Designing a nanobody against a LexA repressor DNA-binding domain

The site on this target poses a problem of mixed chemistry. Acidic and basic side chains lie close together, along the end of a helix and the loops beyond it, with a few nonpolar groups among them. A binder has to cover the nonpolar surface without stripping water from charges for which it offers no partner. The target is a LexA repressor DNA-binding domain-containing protein from Chloroflexota, and the sequence may represent just one domain of it.

Target sequence: MTTSMPRRMQPITRKVYIFVRDYIHDNRRSPTLREIGNACYISHTSVIRHLDKLEGMGWLEREPNMPRSMRLGDLAPDAD

Starting nanobody: QVQLQESGGGLVQAGGSLRLSCAASGRTSGIKVIGWFRQAPGKEREFVATVNWRNGLIVYADFVKGRFTLSRDNAKNMVYLQMNSLKPEDTAVYYCGAHVVIYVGGRRISGAYWGQGTQVTVSS

Co-folded model of the target and the binder:
């Protein structure tokens, strides 16, 4: 029996992270919740849930109630 | 600015339990997220469990499936990982890692801080 592959986080949570990362890189500012939802084809509520998870994992930071306040977190897998 | 020291690793039989401890010292007021990561030989480091220091939100990797529990003692600046029902595939070096943000002269400085790691070996 082969060793099981390490589990990656849920595909949609990763998709949200990648979109936010690439958006910040390309635009030098964070996306809005609407932009994330449109890009990832998910509802406003779903965007919030995934952002909460990413923030809790240290992959993103944000300021509550402040639009365009997202930053990449230092615990993300592609942080160096 | 922040030092992390892991302890509690060791050799254990499959089905067994271990409790890892991470002691944080230094400028700990800047910790935003702290938790556990692991790296097996030849594999990338992977997320295990973290806690948001401000609000207490805990996130677990899907492979944990209730076997591991993260807890903290804010007064002692300690974070723990209780690992139950251990499997041979849990064998890895376990690292305590933290996302830290501080302000020096109004300048925001952020970084990741890592401990030296503690080996966990689960024999069949």
């Amino acid at each position: 029996m082969t060793t099981s592959m390490p589990r990656r986080m849920q595909p949609i949570t990763r998709k949200v992270y990648i979109f936010v990362r690439d958006y910040i890189h390309d635009n030098r500012r964070s996306p809005t919740l609407r932009e994330i939802g449109n890009a990832c084809y998910i509802s406003h509520t779903s965007v919030i849930r995934h952002l909460d998870k990413l923030e809790g994992m240290g992959w993103l930071e944000r300021e509550p109630n402040m639009p365009r306040s997202m930053r990449l977190g230092d615990l993300a897998p592609d942080a160096d | 600015q922040v030092q992390l020291q892991e302890s509690g690793g060791g050799l254990v039989q499959a089905g067994g339990s271990l409790r890892l401890s991470c002691a944080a010292s230094g400028r700990t007021s800047g910790i935003k997220v702290i938790g556990w990561f692991r790296q097996a030989p030849g594999k990338e480091r992977e997320f295990v469990a973290t806690v948001n220091w401000r609000n207490g939100l805990i996130v677990y990797a899907d492979f944990v499936k209730g076997r591991f529990t993260l807890s903290r003692d804010n007064a002692k600046n300690m974070v723990y990982l209780q690992m139950n029902s251990l499997k041979p595939e849990d064998t890895a070096v376990y690292y305590c890692g933290a996302h830290v943000v501080i302000y020096v002269g109004g300048r925001r400085i952020s970084g990741a801080y890592w401990g030296q790691g503690t080996q966990v070996t689960v024999s069949s």

All structures and binding effects described here come from computer prediction, with no laboratory measurement behind them. Residues are numbered sequentially along each chain, without an antibody numbering scheme. Each round makes one or more replacements in the parent, meaning the best design so far, and is judged against it. At the start, the binder's CDR2 lies along the target's helix from Asp52 to Met57, its CDR3 reaches the target's loop residues Glu61, Arg71 and Asp74, and its framework touches the target's Met57 and Leu75.

Round 1. What does G111L do in CDR3? Result: the variant scores below the parent, which is kept. The binder's Gly111 forms a hydrogen bond through its backbone to the target's Asp74, whereas the leucine variant cannot be placed on the target with confidence. Leucine has the same backbone groups, so the likely difficulty is its bulk, or its inability to adopt a conformation open to glycine.

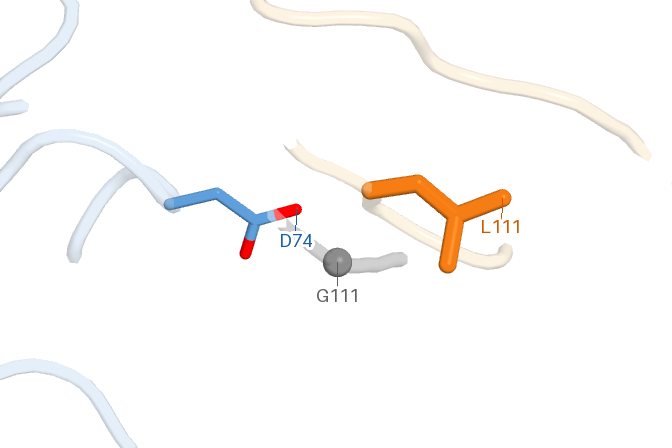
G111L beside Asp74, with the old residue in gray, the new side chain in orange and the target in blue. Dashes in these pictures mark polar contacts in a single prediction; some don't hold up in repeat predictions, and the text doesn't count them.

Round 2. How does R108S, also in CDR3, fare? Result: it is expected to hurt binding and is dropped. The binder's Arg108 makes a salt bridge with the target's Glu61 and rests against the target's Arg71, despite their like charges. With serine, no reliable complex emerges. A short, neutral side chain probably cannot replace either the charge pairing or the packing.

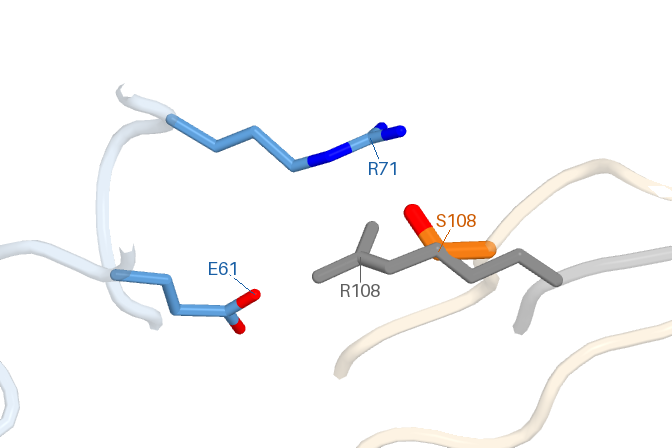
R108S laid onto the parent's pose, with the target's Glu61 and Arg71.

Round 3. What about R108T? Result: the predicted effect is negative, and the parent stands. Threonine offers one more methyl group than serine, but it too is uncharged and falls well short of arginine's reach toward the target's Glu61. The binding mode is again uncertain, which suggests that a small hydroxyl side chain is not enough here.

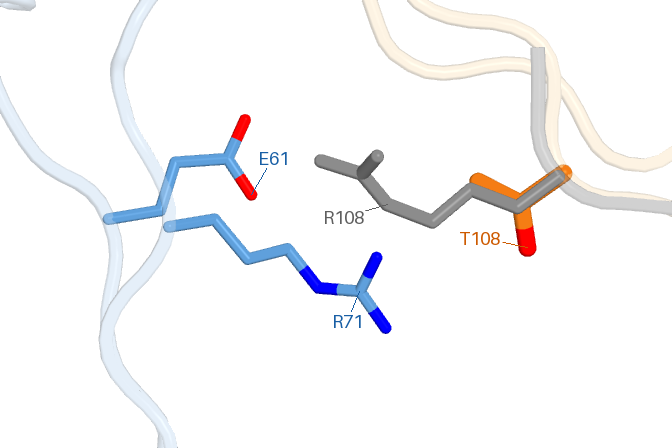
R108T superimposed on the parent's pose near the target's Glu61 and Arg71.

Round 4. What happens with V33E/A98L/S110I, one replacement in CDR1 and two in CDR3? Result: the set is predicted to be deleterious and is discarded. In the parent, the binder's Val33 packs against the target's Gly58 and Leu75, its Ala98 only grazes Leu75, and its Ser110 hydrogen bonds to the target's Asp74. The variant has no dependable pose. A charge beside nonpolar surface, added bulk and a missing hydroxyl are all plausible causes, and this round cannot separate them.

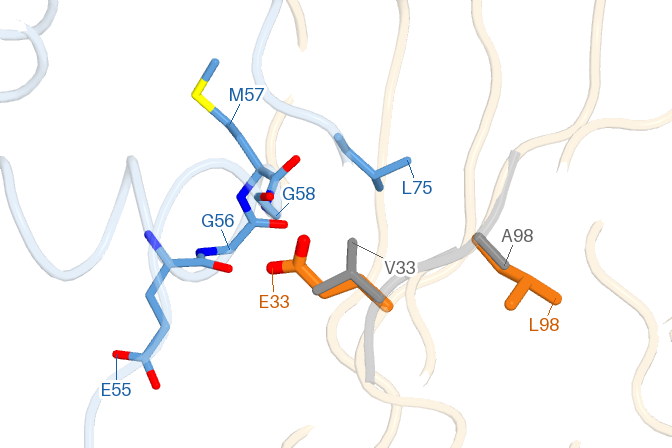
V33E/A98L laid onto the parent's pose, with the target's Glu55 to Gly58 and Leu75.

Round 5. What is the effect of G97K at the base of CDR3? Result: it is predicted to diminish binding, so the glycine stays. The binder's Gly97 makes only glancing contact with the target's Leu75, and with lysine the docking becomes uncertain. A long, charged side chain may be hard to accommodate next to that leucine, or may disturb the binder's own loop.

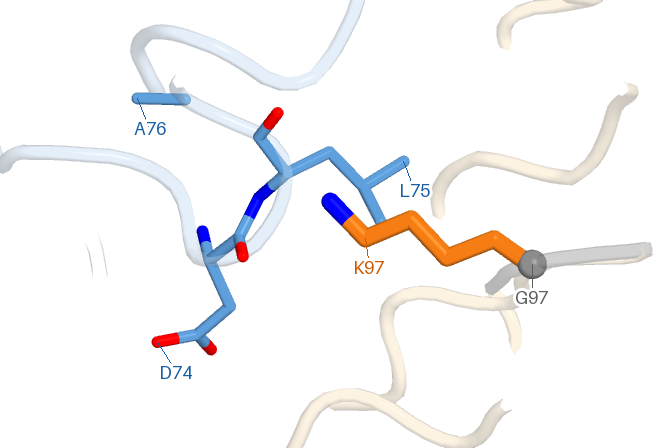
G97K overlaid on the parent's pose beside the target's Asp74, Leu75 and Ala76.

Round 6. How does V59T in CDR2 compare? Result: it scores below the parent and is set aside. The binder's Val59 lies against the target's Lys53, Gly56 and Met57, while the threonine variant yields no trustworthy arrangement. The two side chains are nearly the same shape, with a hydroxyl in place of a methyl, so this spot appears to prefer a nonpolar group.

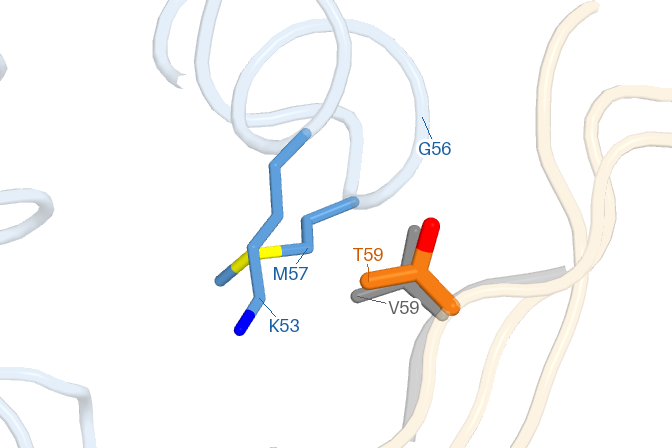
V59T with the target's Lys53, Gly56 and Met57.

Round 7. What does L57F do in the same loop? Result: it is predicted to boost binding greatly, and the variant becomes the parent. The binder's residue 57 packs against the target's Asp52 both before and after. New contacts appear elsewhere: the binder's framework Phe37 touches the target's Thr3, and its Arg45 touches the target's Met1 and forms a backbone-to-backbone hydrogen bond with the target's Ser4. A broad, flat ring may cover the helix surface better than leucine, though the local contacts do not explain so large a gain.

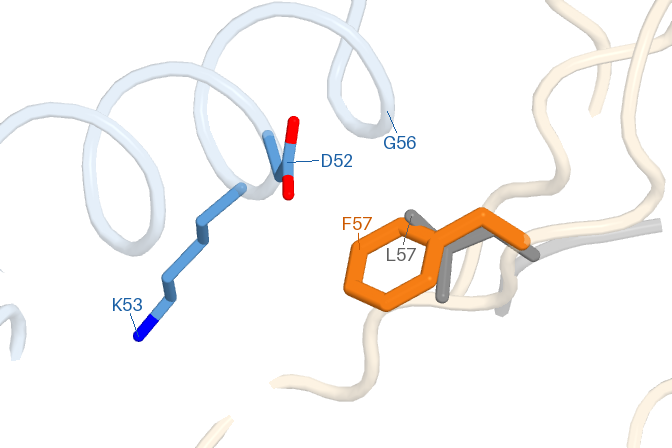
L57F with the target's Asp52, Lys53 and Gly56.

Round 8. What follows from H99L in CDR3? Result: the variant scores far below the parent and is not kept. The binder's His99 packs against the target's Gly73, Asp74 and Leu75, and hydrogen bonds to both the side chain and the backbone of Asp74. Leucine can make neither bond, and the complex is no longer modelled with confidence. In this parent, those polar contacts seem to matter.

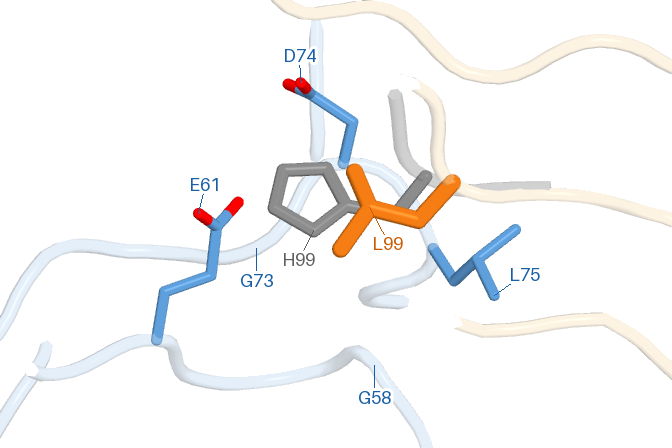
H99L among the target's Glu61, Gly73, Asp74 and Leu75.

Round 9. And what of N52L/H99L/R107E, spanning CDR2 and CDR3? Result: the combination is predicted to be beneficial, and all three replacements enter the parent. At the binder's position 52, asparagine's hydrogen bond to the target's Glu55 gives way to leucine packing against the same residue. The binder's Leu99 gives up the histidine's hydrogen bonds and packs against the target's Glu61, Asp74 and Leu75. Binder position 107 has no lasting target contact as either arginine or glutamate. The binder's Arg54 now sits near the like-charged Arg62 of the target, and the contacts with the target's N-terminus from round 7 disappear. Since H99L alone scores poorly, one or both companions evidently change the outcome, but neither can be singled out. A replacement's effect can depend on what accompanies it.

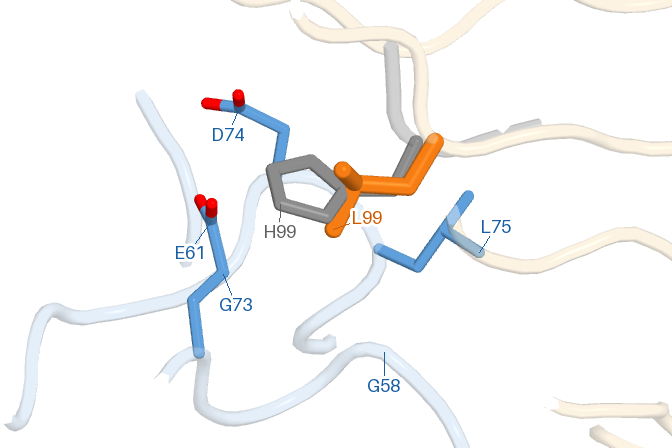
H99L, one of this round's replacements, with the target's Glu61, Gly73, Asp74 and Leu75.

Round 10. How does R54N/S110R/G111K, again in CDR2 and CDR3, perform? Result: the predicted effect is strongly negative, and the parent is unchanged. The binder's Arg54 forms a salt bridge with the target's Glu55 and packs against the target's Pro64, while its Ser110 and the backbone of its Gly111 hydrogen bond to the target's Asp74. The variant finds no convincing pose. Two positive charges near an aspartate might look attractive, but long side chains may not fit where small residues approach so closely. The simultaneous removal of the salt bridge leaves the cause open.

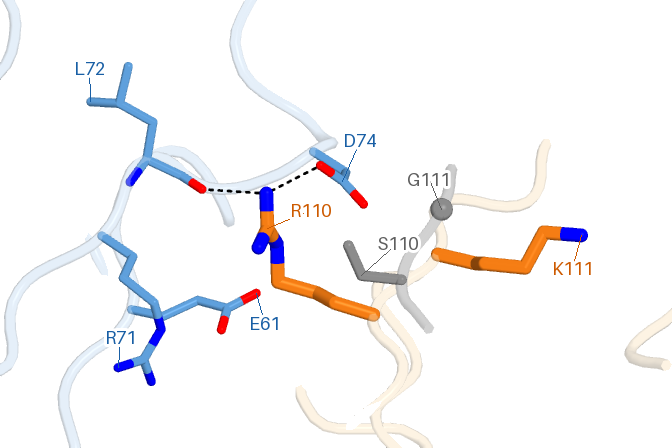
S110R/G111K with the target's Glu61, Arg71, Leu72 and Asp74.

Round 11. What does R108L do in CDR3? Result: it is expected to hurt binding badly, so the arginine remains. The binder's Arg108 still pairs with the target's Glu61 and lies against the target's Arg71, and with leucine the placement is unreliable. Leucine offers packing surface and removes the like-charge pairing, yet fares poorly, as serine and threonine do. Arginine's charge and reach are probably what all three lack.

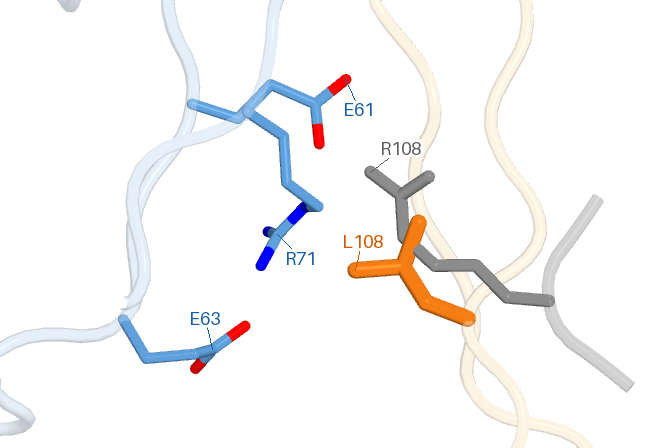
R108L with the target's Glu61, Glu63 and Arg71.

Round 12. What comes of V100S in CDR3? Result: the variant scores above the parent and takes its place. Neither valine nor serine keeps a steady contact with the target, but the pose shifts. The binder's Leu52 gains packing against the target's Asp52, and its Arg54 gains a salt bridge to that same aspartate. Meanwhile the binder's Val33 leaves the target's Gly58 and Leu75, and its Val59 leaves the target's Gly56. The benefit is presumably indirect, perhaps through a change in how CDR3 settles.

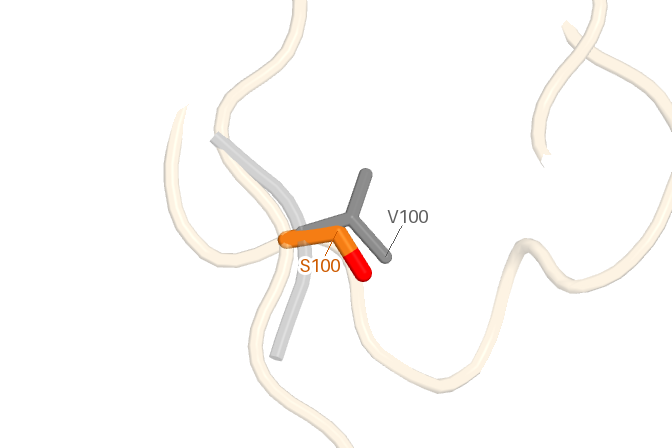
V100S with the old binder laid onto the new pose, and no target residue close enough to be drawn.

Round 13. How does L52Y in CDR2 fare? Result: it is predicted to diminish binding sharply and is dropped. The binder's Leu52 nestles against the target's Asp52, Glu55 and Gly56, whereas the tyrosine variant has no well-defined position on the target. The longer, rigid ring may be too large for this close approach to the helix.

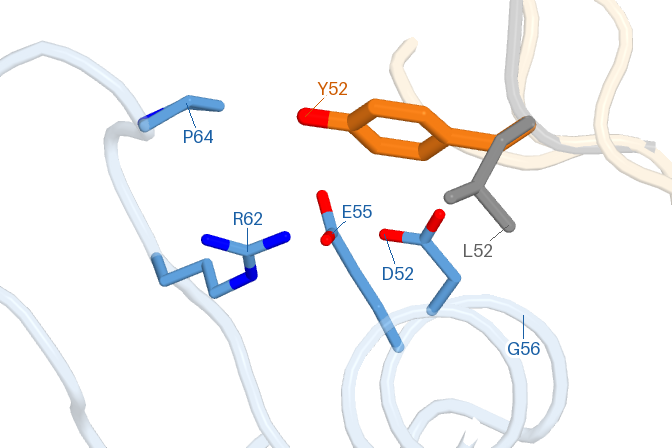
L52Y laid onto the parent's pose, with the target's Asp52, Glu55, Gly56, Arg62 and Pro64.

Round 14. What happens with L52Y/F57L/R108Y, across CDR2 and CDR3? Result: the variant scores far below the parent, which carries on. These replacements affect the binder's Leu52 on the helix, its Phe57 against the target's Asp52 and Lys53, and its Arg108 salt bridge to the target's Glu61. No credible complex is predicted. L52Y is already strongly unfavorable alone, so this round says little about the other two individually.

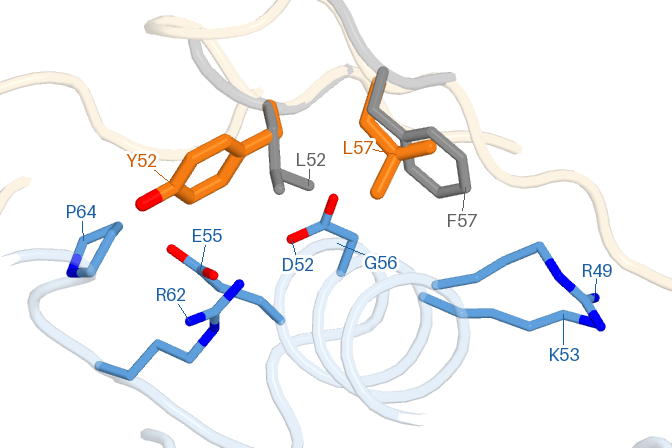
L52Y/F57L superimposed on the parent's pose, with target residues including Asp52, Lys53, Glu55 and Gly56.

Round 15. What is the effect of V33G in CDR1? Result: it is predicted to be highly deleterious, and the valine is retained. The binder's Val33 now packs against the target's Gly56. Glycine keeps no persistent contact, and the pose moves. Removing the side chain probably leaves a gap against the helix, and may also loosen the binder's loop.

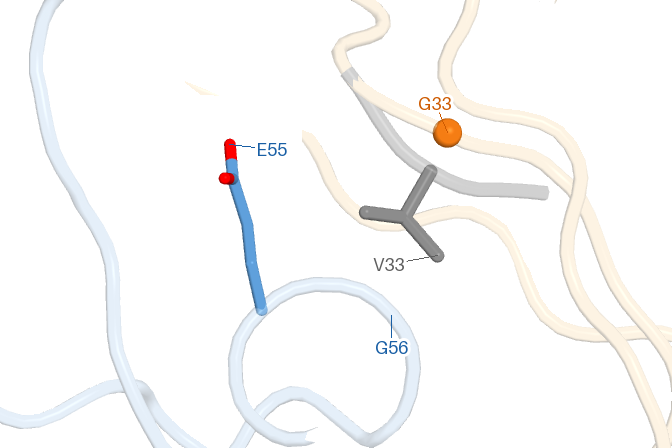
V33G beside the target's Glu55 and Gly56.

Round 16. What does L52W do in CDR2? Result: the predicted effect is large and negative, so the parent stays. Leucine's packing against the target's Asp52, Glu55 and Gly56 gives way to an uncertain binding mode. Together with the tyrosine result, this suggests that there is too little room here for a large aromatic ring.

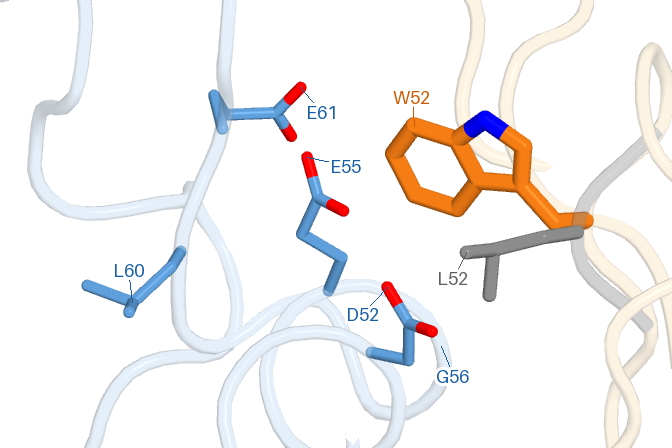
L52W overlaid on the parent's pose, with the target's Asp52, Glu55, Gly56, Leu60 and Glu61.

The best design overall comes from round 12 and carries N52L/L57F/H99L/V100S/R107E. It scores far above the starting nanobody, and its interface is predicted with confidence.

Final nanobody: QVQLQESGGGLVQAGGSLRLSCAASGRTSGIKVIGWFRQAPGKEREFVATVLWRNGFIVYADFVKGRFTLSRDNAKNMVYLQMNSLKPEDTAVYYCGALSVIYVGGERISGAYWGQGTQVTVSS

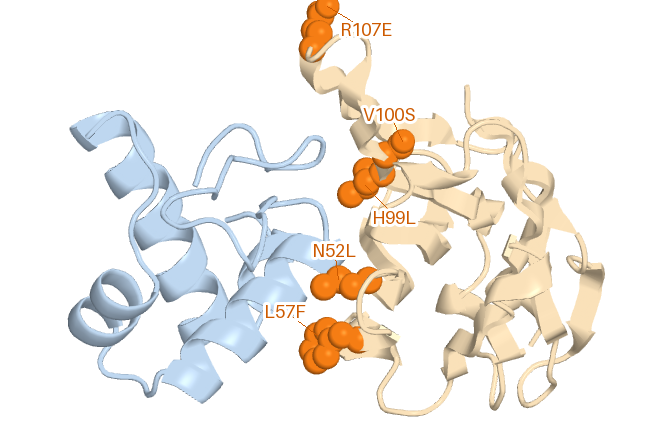
The whole final complex, with the target in pale blue, the binder in pale orange and the side chains that differ from the start as orange spheres.

Along the target's helix, the predictions favor nonpolar side chains of the right size: valine at binder positions 33 and 59, phenylalanine at 57, and leucine over tyrosine or tryptophan at 52. The binder's Thr50 adds a hydrogen bond to the backbone of the target's Gly56. Its Phe47 covers the target's Met57, and its Phe37, Leu99 and Trp114 gather around the target's Leu75, although Leu99 is favored only in combination with other replacements.

For the target's acidic residues, the predictions favor keeping specific partners. The binder's Arg108 pairs with Glu61, and every substitute tried scores lower. The binder's Arg54 bridges Asp52 and Glu55, and its Ser110 and Gly111 hydrogen bond to Asp74, though of these three only Gly111 is tested alone. Away from the contacts, serine is preferred to valine at binder position 100. The changes to avoid in the binder, by these predictions, are bulky side chains at 97 and 111, large rings at 52, a hydroxyl at 59, removal of the side chain at 33, and loss of the arginine at 108.